# Nanobody variants against a DUF6855 domain-containing protein

The nanobody covered a mixed surface of helices, strands and loops on its target, a DUF6855 domain-containing protein. Several leucines and a tryptophan gave this surface a hydrophobic character, while acidic side chains and a lysine offered polar partners.

Target sequence: MDDVVYGSGTPEDPWILKTPPLTSEFQVWKDEANDPPALVVQVGKTRLSYQLRALEDAHEMLKSHGDWMPLGNADEGKPTKPETLEDWARSRDNPVGGYYGLRKGYRGRFANYVGPTLELLGLAELEHNARNNRIRAI

Starting nanobody (VHH, 118 residues): EVQLVESGGGVVQPGGSLRLSCAASGFTDPVYEDAWYRQAAGIERELIASIISPSRIRYVDSVKGRFTISRDNSENTMYLQMNSLRAEDTGLYYCARTGLLRISRTYWGQGTLVTVSS

Co-folded model of the target and the binder:
């Protein structure tokens, strides 16, 4: 299997990844000029944006968790299951105290896009089943 | 202060091999891309290989199958194994390291010369 990295993670040369079930492709890049610095996702015509610090914060949380964690997946404002990456990413208890998502109305679905990015960076092991995928820190 | 120091360049005959090394120090981003670039006389520096992890490696077509990038994290060193060298591989070879987890910043070595000639 060829795991060639596509791009440098800049707007001009984005990373090209697939969602956890490997069914949808998305582009992701760092927008370091944004305040706060952002991880930007483009999937089809939809753009999402997350605080860049989420990558390190999520990795630290997963290391502390010490085991597999379900990803979860929920749009902004929809219920999340406890003890999922999705739930943590909007929890008052995470380092930013709420949503990592930056674009109002599109602040959810964190685990769906940030999970594969952690996998790309070698910070996490990610399952690729049709549903109910889990993630674990490396 | 971040330092990258290349070594292993030299003169080699066509068909020969060289192994380049790049020792890194002072770098703080825990996730980074390591890369080799080369520059022939009068030409812009070009990326030839990069590595984020053992499963995330990229090569340009002209070196694919002949060159291998690798990394020894315990010695904070990246390598470029160059086999089946050709005259057109002659040039200055630079290593580079770019932080990926935090704000990006690319650091460069000073370059090591590779000459492929009879």

All structures and binding effects described here were computed, not measured. Residues are numbered sequentially along each chain, not by an antibody scheme, and belong to the binder unless assigned to the target. Each mutant was built on the running best, initially the starting design, and compared with it.

## 1. Mutant R58Q

The R58Q variant was predicted to keep about the affinity of the running best. In CDR2, Arg58 had only grazed target Val5, Gly7 and Asp13. Gln58 lay against target Tyr6 and hydrogen-bonded to its backbone, while Ile52 gained contact with target Leu121. These contacts brought no clear advantage, so Arg58 stayed.

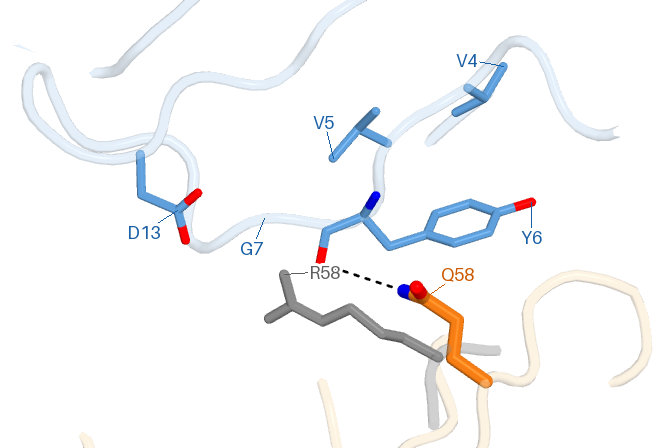
R58Q beside target Val5, Tyr6, Gly7 and Asp13, with the old side chain gray, the new one orange and target residues blue. Throughout, dashed lines are the polar contacts of just the one model drawn; some don't hold up in repeat predictions, and the text doesn't count them.

## 2. Mutant V31L+S55F

Relative to the running best, V31L+S55F greatly weakened the predicted association with the target. Val31 in CDR1 had rested on target Leu121 and Leu123, and Ser55 in CDR2 had brushed target Asp3. The mutant could not be placed reliably on the target, leaving its contacts unknown. Both side chains grew, so crowding was plausible, but neither could be singled out. The pair was dropped.

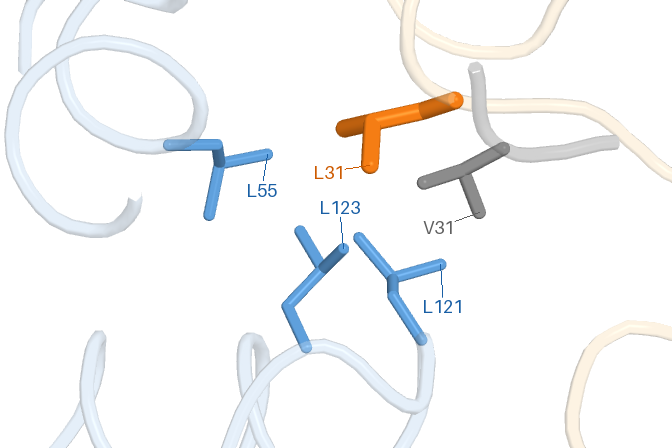
V31L with target Leu55, Leu121 and Leu123.

## 3. Mutant R56Y

There was reason to expect that R56Y made binding stronger. Arg56 in CDR2 had formed a salt bridge with target Asp3 and leaned on target Val5 and Leu120. Tyr56 gave up the salt bridge, kept target Leu120, and met target Val4 and Tyr6, with a backbone hydrogen bond to the latter. An aromatic ring may have suited this largely nonpolar patch better than a flexible, charged chain. This mutant became the running best.

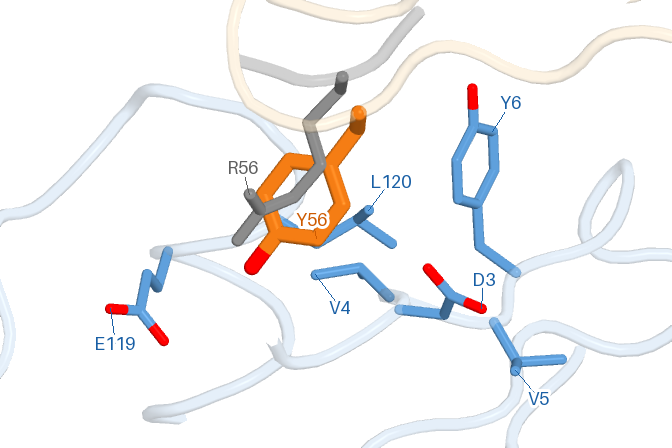
R56Y among target Asp3, Val4, Val5, Tyr6 and Leu120.

## 4. Mutant L101T+S104T

With L101T+S104T, the binder ranked below the running best in predicted binding. In CDR3, Leu101 had reached target Leu55 and Glu56, whereas the shorter Thr101 reached only the leucine. Thr104 preserved the serine's hydrogen bonds to target Lys30 and Glu32. Lost packing at position 101 therefore seemed the likelier cause, though it was not tested alone. New contacts from Pro30 to target Glu56 and from Gly99 to target Lys30 did not compensate, and neither change was kept.

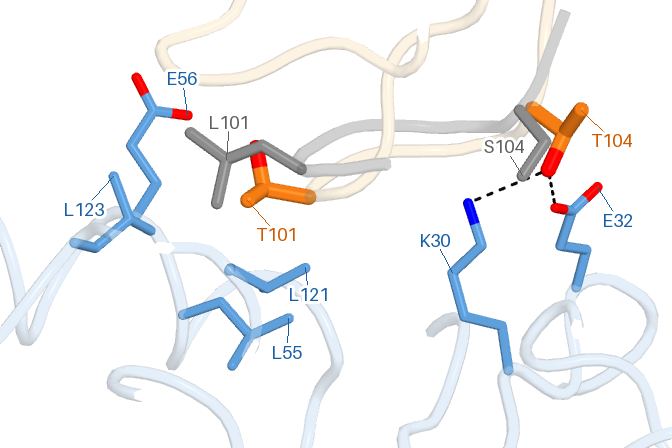
L101T+S104T with target Lys30, Glu32, Leu55 and Glu56.

## 5. Mutant I103N+S104W

With I103N+S104W, the binder was predicted to hold the target less firmly. Ile103 had lain against target Glu32 and Pro37, but polar Asn103 found no lasting partner. Trp104 pressed against target Lys30 and Glu32 without the serine's hydrogen bonds, and Arg102 lost its backbone hydrogen bond to target Lys30. Together the changes appeared to loosen this stretch of CDR3, and both were discarded.

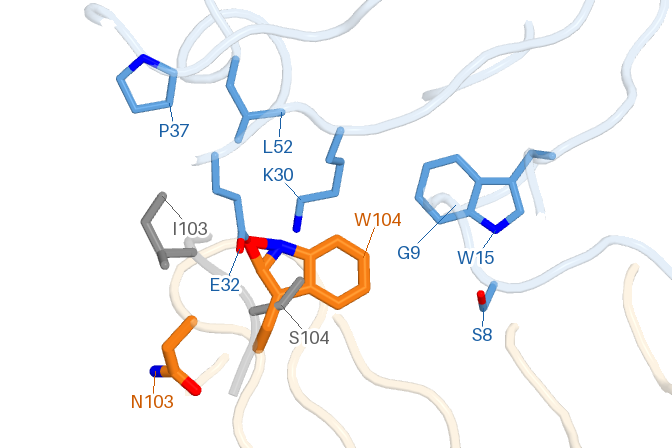
I103N+S104W with target Trp15, Lys30, Glu32, Pro37 and Leu52.

## 6. Mutant S55Y+Y56L

Note on S55Y+Y56L: it weakened predicted affinity for the target. Ser55 had no stable contact, and Tyr55 only skimmed target Val4 and Val5. Leu56 touched target Val5 and Leu120 but lacked the tyrosine's packing on target Val4 and Tyr6 and its backbone hydrogen bond. The backbone bond between Arg102 and target Lys30 also disappeared. Hydrophobicity alone may not have sufficed at position 56, although the paired change left this uncertain. Ser55 and Tyr56 stayed.

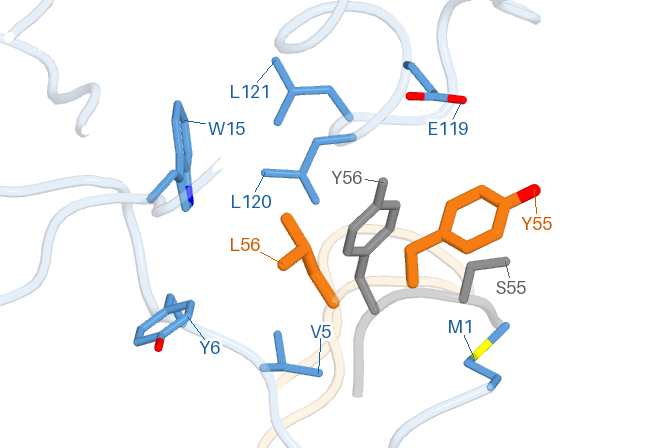
S55Y+Y56L near target Val5, Tyr6, Trp15 and Leu120.

## 7. Mutant V31A+R105K

The V31A+R105K variant was predicted to gain affinity for the target. Ala31 sat on target Leu121 and Leu123 just as valine had, and neither arginine nor lysine at CDR3 position 105 engaged the target consistently. The contacts did not explain the gain. A preference for a small residue at position 31 would also fit mutant 2, but neither mutant isolated it. Both changes entered the running best, joining R56Y.

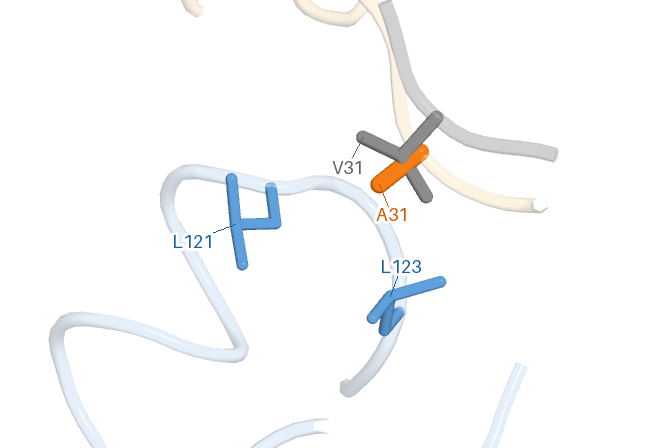
V31A against target Leu121 and Leu123.

## 8. Mutant I52H

Relative to the running best, I52H weakened the computed association with the target. Ile52 in CDR2 had nestled against target Leu120 and Leu121. His52 instead hydrogen-bonded to target Trp15, and Arg58 gained a salt bridge with target Asp13. These polar interactions apparently did not repay the loss of hydrophobic packing, so Ile52 was retained.

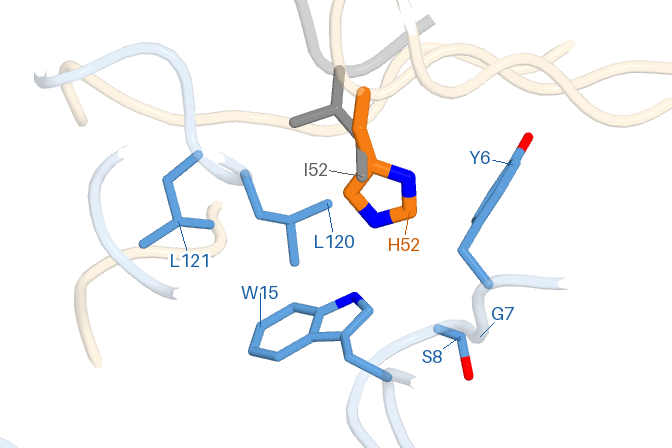
I52H with target Tyr6, Trp15, Leu120 and Leu121.

## 9. Mutant G99E+S104K

There was reason to expect that G99E+S104K made binding weaker. Gly99 in CDR3 had lightly touched target Lys30, yet Glu99 formed no salt bridge or other lasting contact. Lys104 kept the backbone hydrogen bond to target Glu32 but lost the serine's side-chain bonds to target Lys30 and Glu32. Leu100 also came away from target Trp15. These losses seemed to outweigh new packing of Pro30 on target His59 and Leu123, and the pair was set aside.

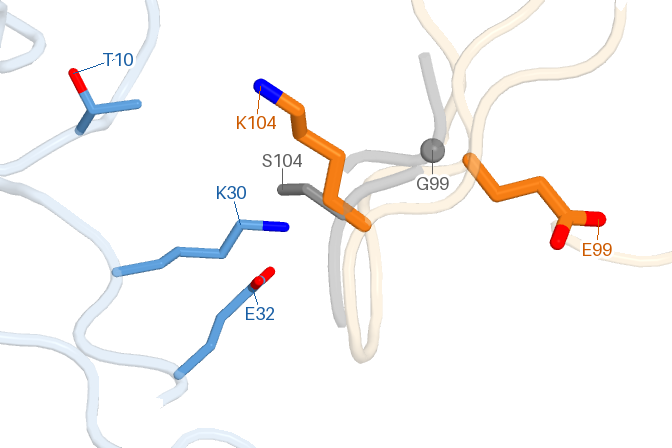
G99E+S104K with target Thr10, Lys30 and Glu32.

## 10. Mutant I103L

With I103L, the binder ranked roughly alongside the running best in predicted binding. Leu103 covered target Glu32 and Pro37 as isoleucine had, suggesting that this spot accepted an aliphatic side chain with either branching pattern. The running best kept Ile103.

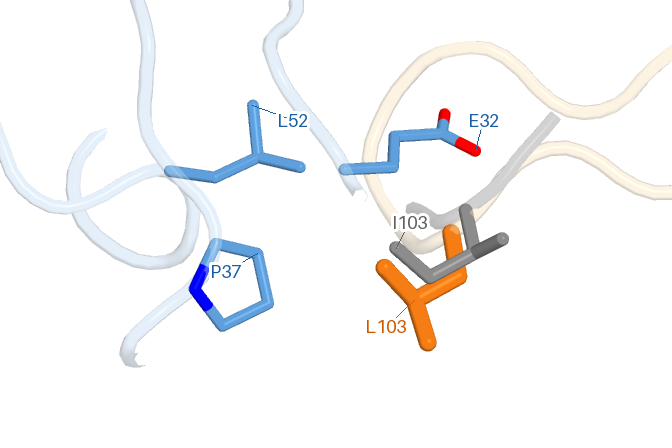
I103L beside target Glu32, Pro37 and Leu52.

## 11. Mutant S104W

With S104W, the modelled binder held the target less firmly. Trp104 lay against target Glu32 and Leu52, giving up the serine's hydrogen bonds to target Lys30 and Glu32. Added packing of Tyr56 on target Leu17 and of Arg102 on target Glu56 did not make up the difference. Because this change stood alone, it gave the clearest sign that the charged target pair favored a small hydrogen-bonding partner over bulk. Ser104 stayed.

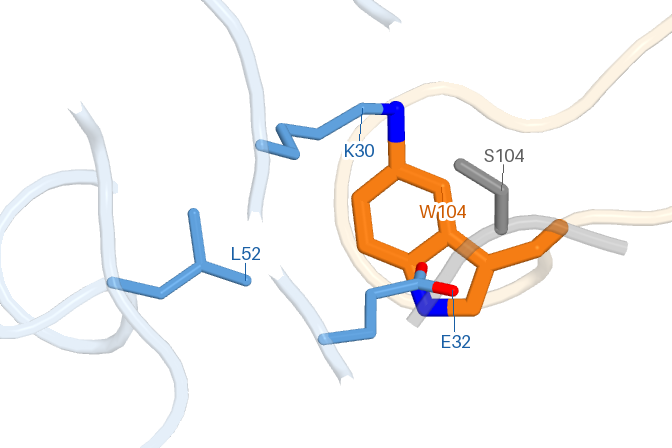
S104W with target Lys30, Glu32 and Leu52.

## 12. Mutant R102N+S104F

Note on R102N+S104F: it lowered predicted affinity for the target. Arg102 had made a salt bridge with target Glu56 and a backbone hydrogen bond to target Lys30, whereas Asn102 offered only a hydrogen bond to that glutamate. Phe104 traded the serine's hydrogen bonds for packing on target Glu32 and Leu52. The binder shifted, with Ser53 bonding to the backbone of target Leu120 and Leu101 leaving target Leu123. Either change could have been costly, and neither was carried forward.

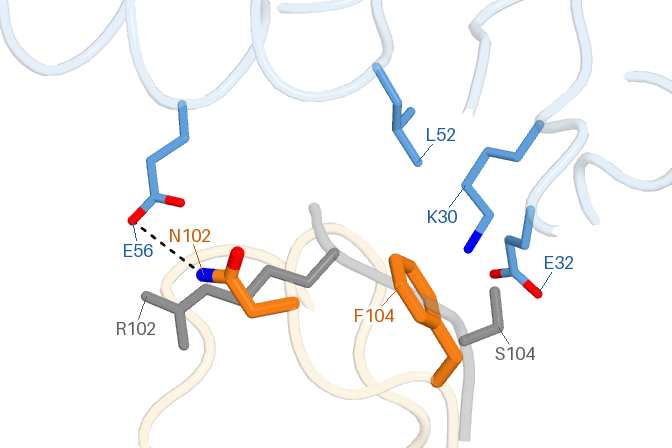
R102N+S104F with target Lys30, Glu32, Leu52 and Glu56.

## 13. Mutant G99T+I103P

The G99T+I103P variant was predicted to lose affinity for the target. Thr99, like glycine, only grazed target Lys30. Pro103 lost the isoleucine's contact with target Pro37 and scarcely reached target Glu32, although Pro30 gained contact with target Leu123. Proline's short reach and constrained backbone offered a plausible but untested explanation. The running best was unchanged.

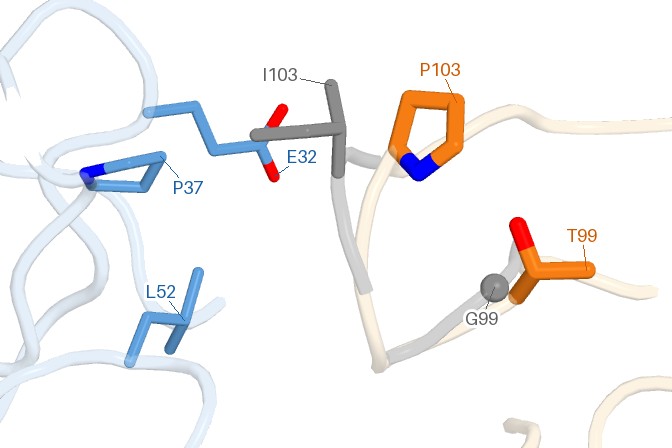
G99T+I103P with target Glu32, Pro37 and Leu52.

## 14. Mutant S50I+G99T

Relative to the running best, S50I+G99T greatly strengthened the predicted association with the target. Neither serine nor isoleucine at CDR2 position 50 had a stable target contact, and position 99 still only brushed target Lys30. The binder did, however, settle differently. Glu33 in CDR1 met target Gly7 and hydrogen-bonded to the backbone of target Ser8, while Pro30 reached target Leu123. Ala31 left target Leu121, and Arg58 left target Tyr6.

The new β-branched residues may have acted indirectly, by reshaping or steadying the binder's loops. G99T had also appeared in mutant 13, but neither change was tested alone, so the credit belonged to the pair. Both were carried forward.

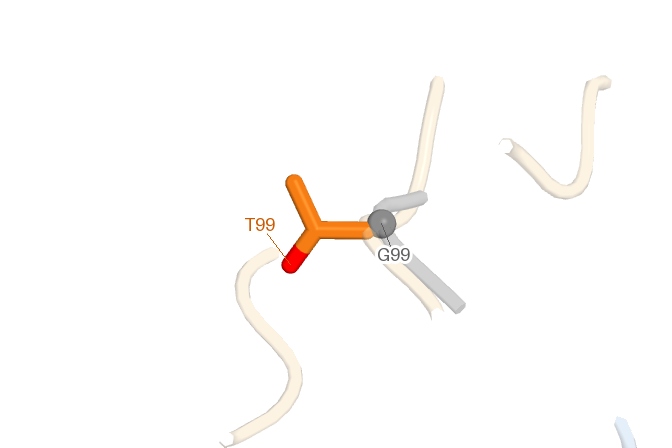
G99T, with no target residue near enough to be drawn.

## 15. Mutant I52V

There was reason to expect that I52V made binding weaker. In the running best, Ile52 now spanned target Trp15 and Leu121. Val52, one carbon smaller, touched target Leu120 and Leu121 but missed the tryptophan, and new contact between Pro30 and target His59 did not compensate. Taken with I52H, this suggested that both size and hydrophobicity mattered here. Ile52 stayed.

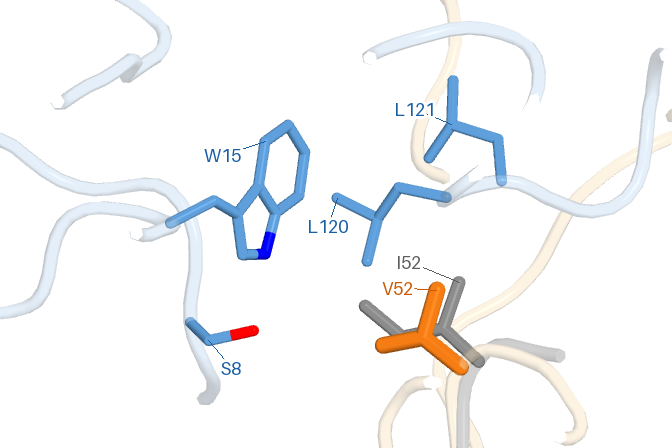
I52V with target Ser8, Trp15, Leu120 and Leu121.

## The overall best design

Mutant 14 ranked highest, far above the start in predicted binding, and carried V31A+S50I+R56Y+G99T+R105K. Its interface was modelled with confidence.

Final sequence: EVQLVESGGGVVQPGGSLRLSCAASGFTDPAYEDAWYRQAAGIERELIAIIISPSYIRYVDSVKGRFTISRDNSENTMYLQMNSLRAEDTGLYYCARTTLLRISKTYWGQGTLVTVSS

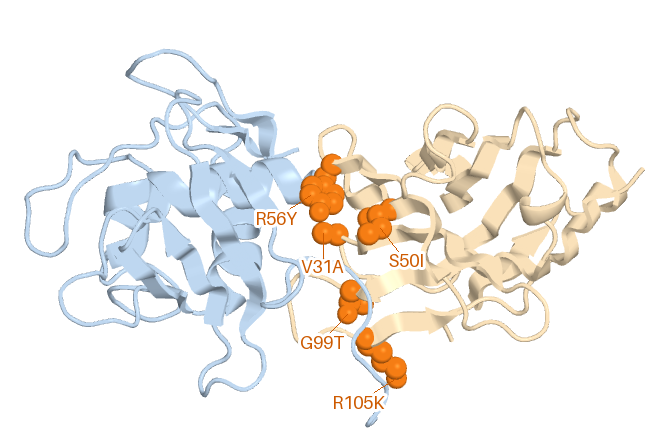
The whole final complex, with the target pale blue, the binder pale orange and side chains that differ from the start as orange spheres.

## What this target wants from a binder

The predictions favored nonpolar cover for the target's tryptophan and leucines. Isoleucine suited position 52, against target Trp15 and Leu121, and tyrosine suited position 56, which finished against target Trp15 and Leu120. In CDR3, Leu100 also covered target Trp15 and Leu121, Leu101 reached target Leu55 and Leu123, and either isoleucine or leucine served at position 103, beside target Pro37.

For the target's charged residues, they favored Ser104 hydrogen-bonding to target Lys30 and Glu32 and, less certainly, Arg102 pairing with target Glu56. The final model also paired Arg58 with target Asp13, though glutamine had done about as well in the starting design. Among positions never varied, Glu33 bonded to target Ser8, while Thr106 and framework residues Tyr37 and Trp108 gathered around target Tyr6. Ala31 with Lys105, and Ile50 with Thr99, were supported only as pairs.

The predictions argued against histidine or valine at position 52 and against bulk at position 104. On the weaker evidence of paired changes, they also disfavored enlarging positions 31 and 55, leucine at 56, threonine at 101, and asparagine or proline at 103. Added contacts did not reliably help when they came at the cost of the hydrophobic packing or the hydrogen bonds of Ser104.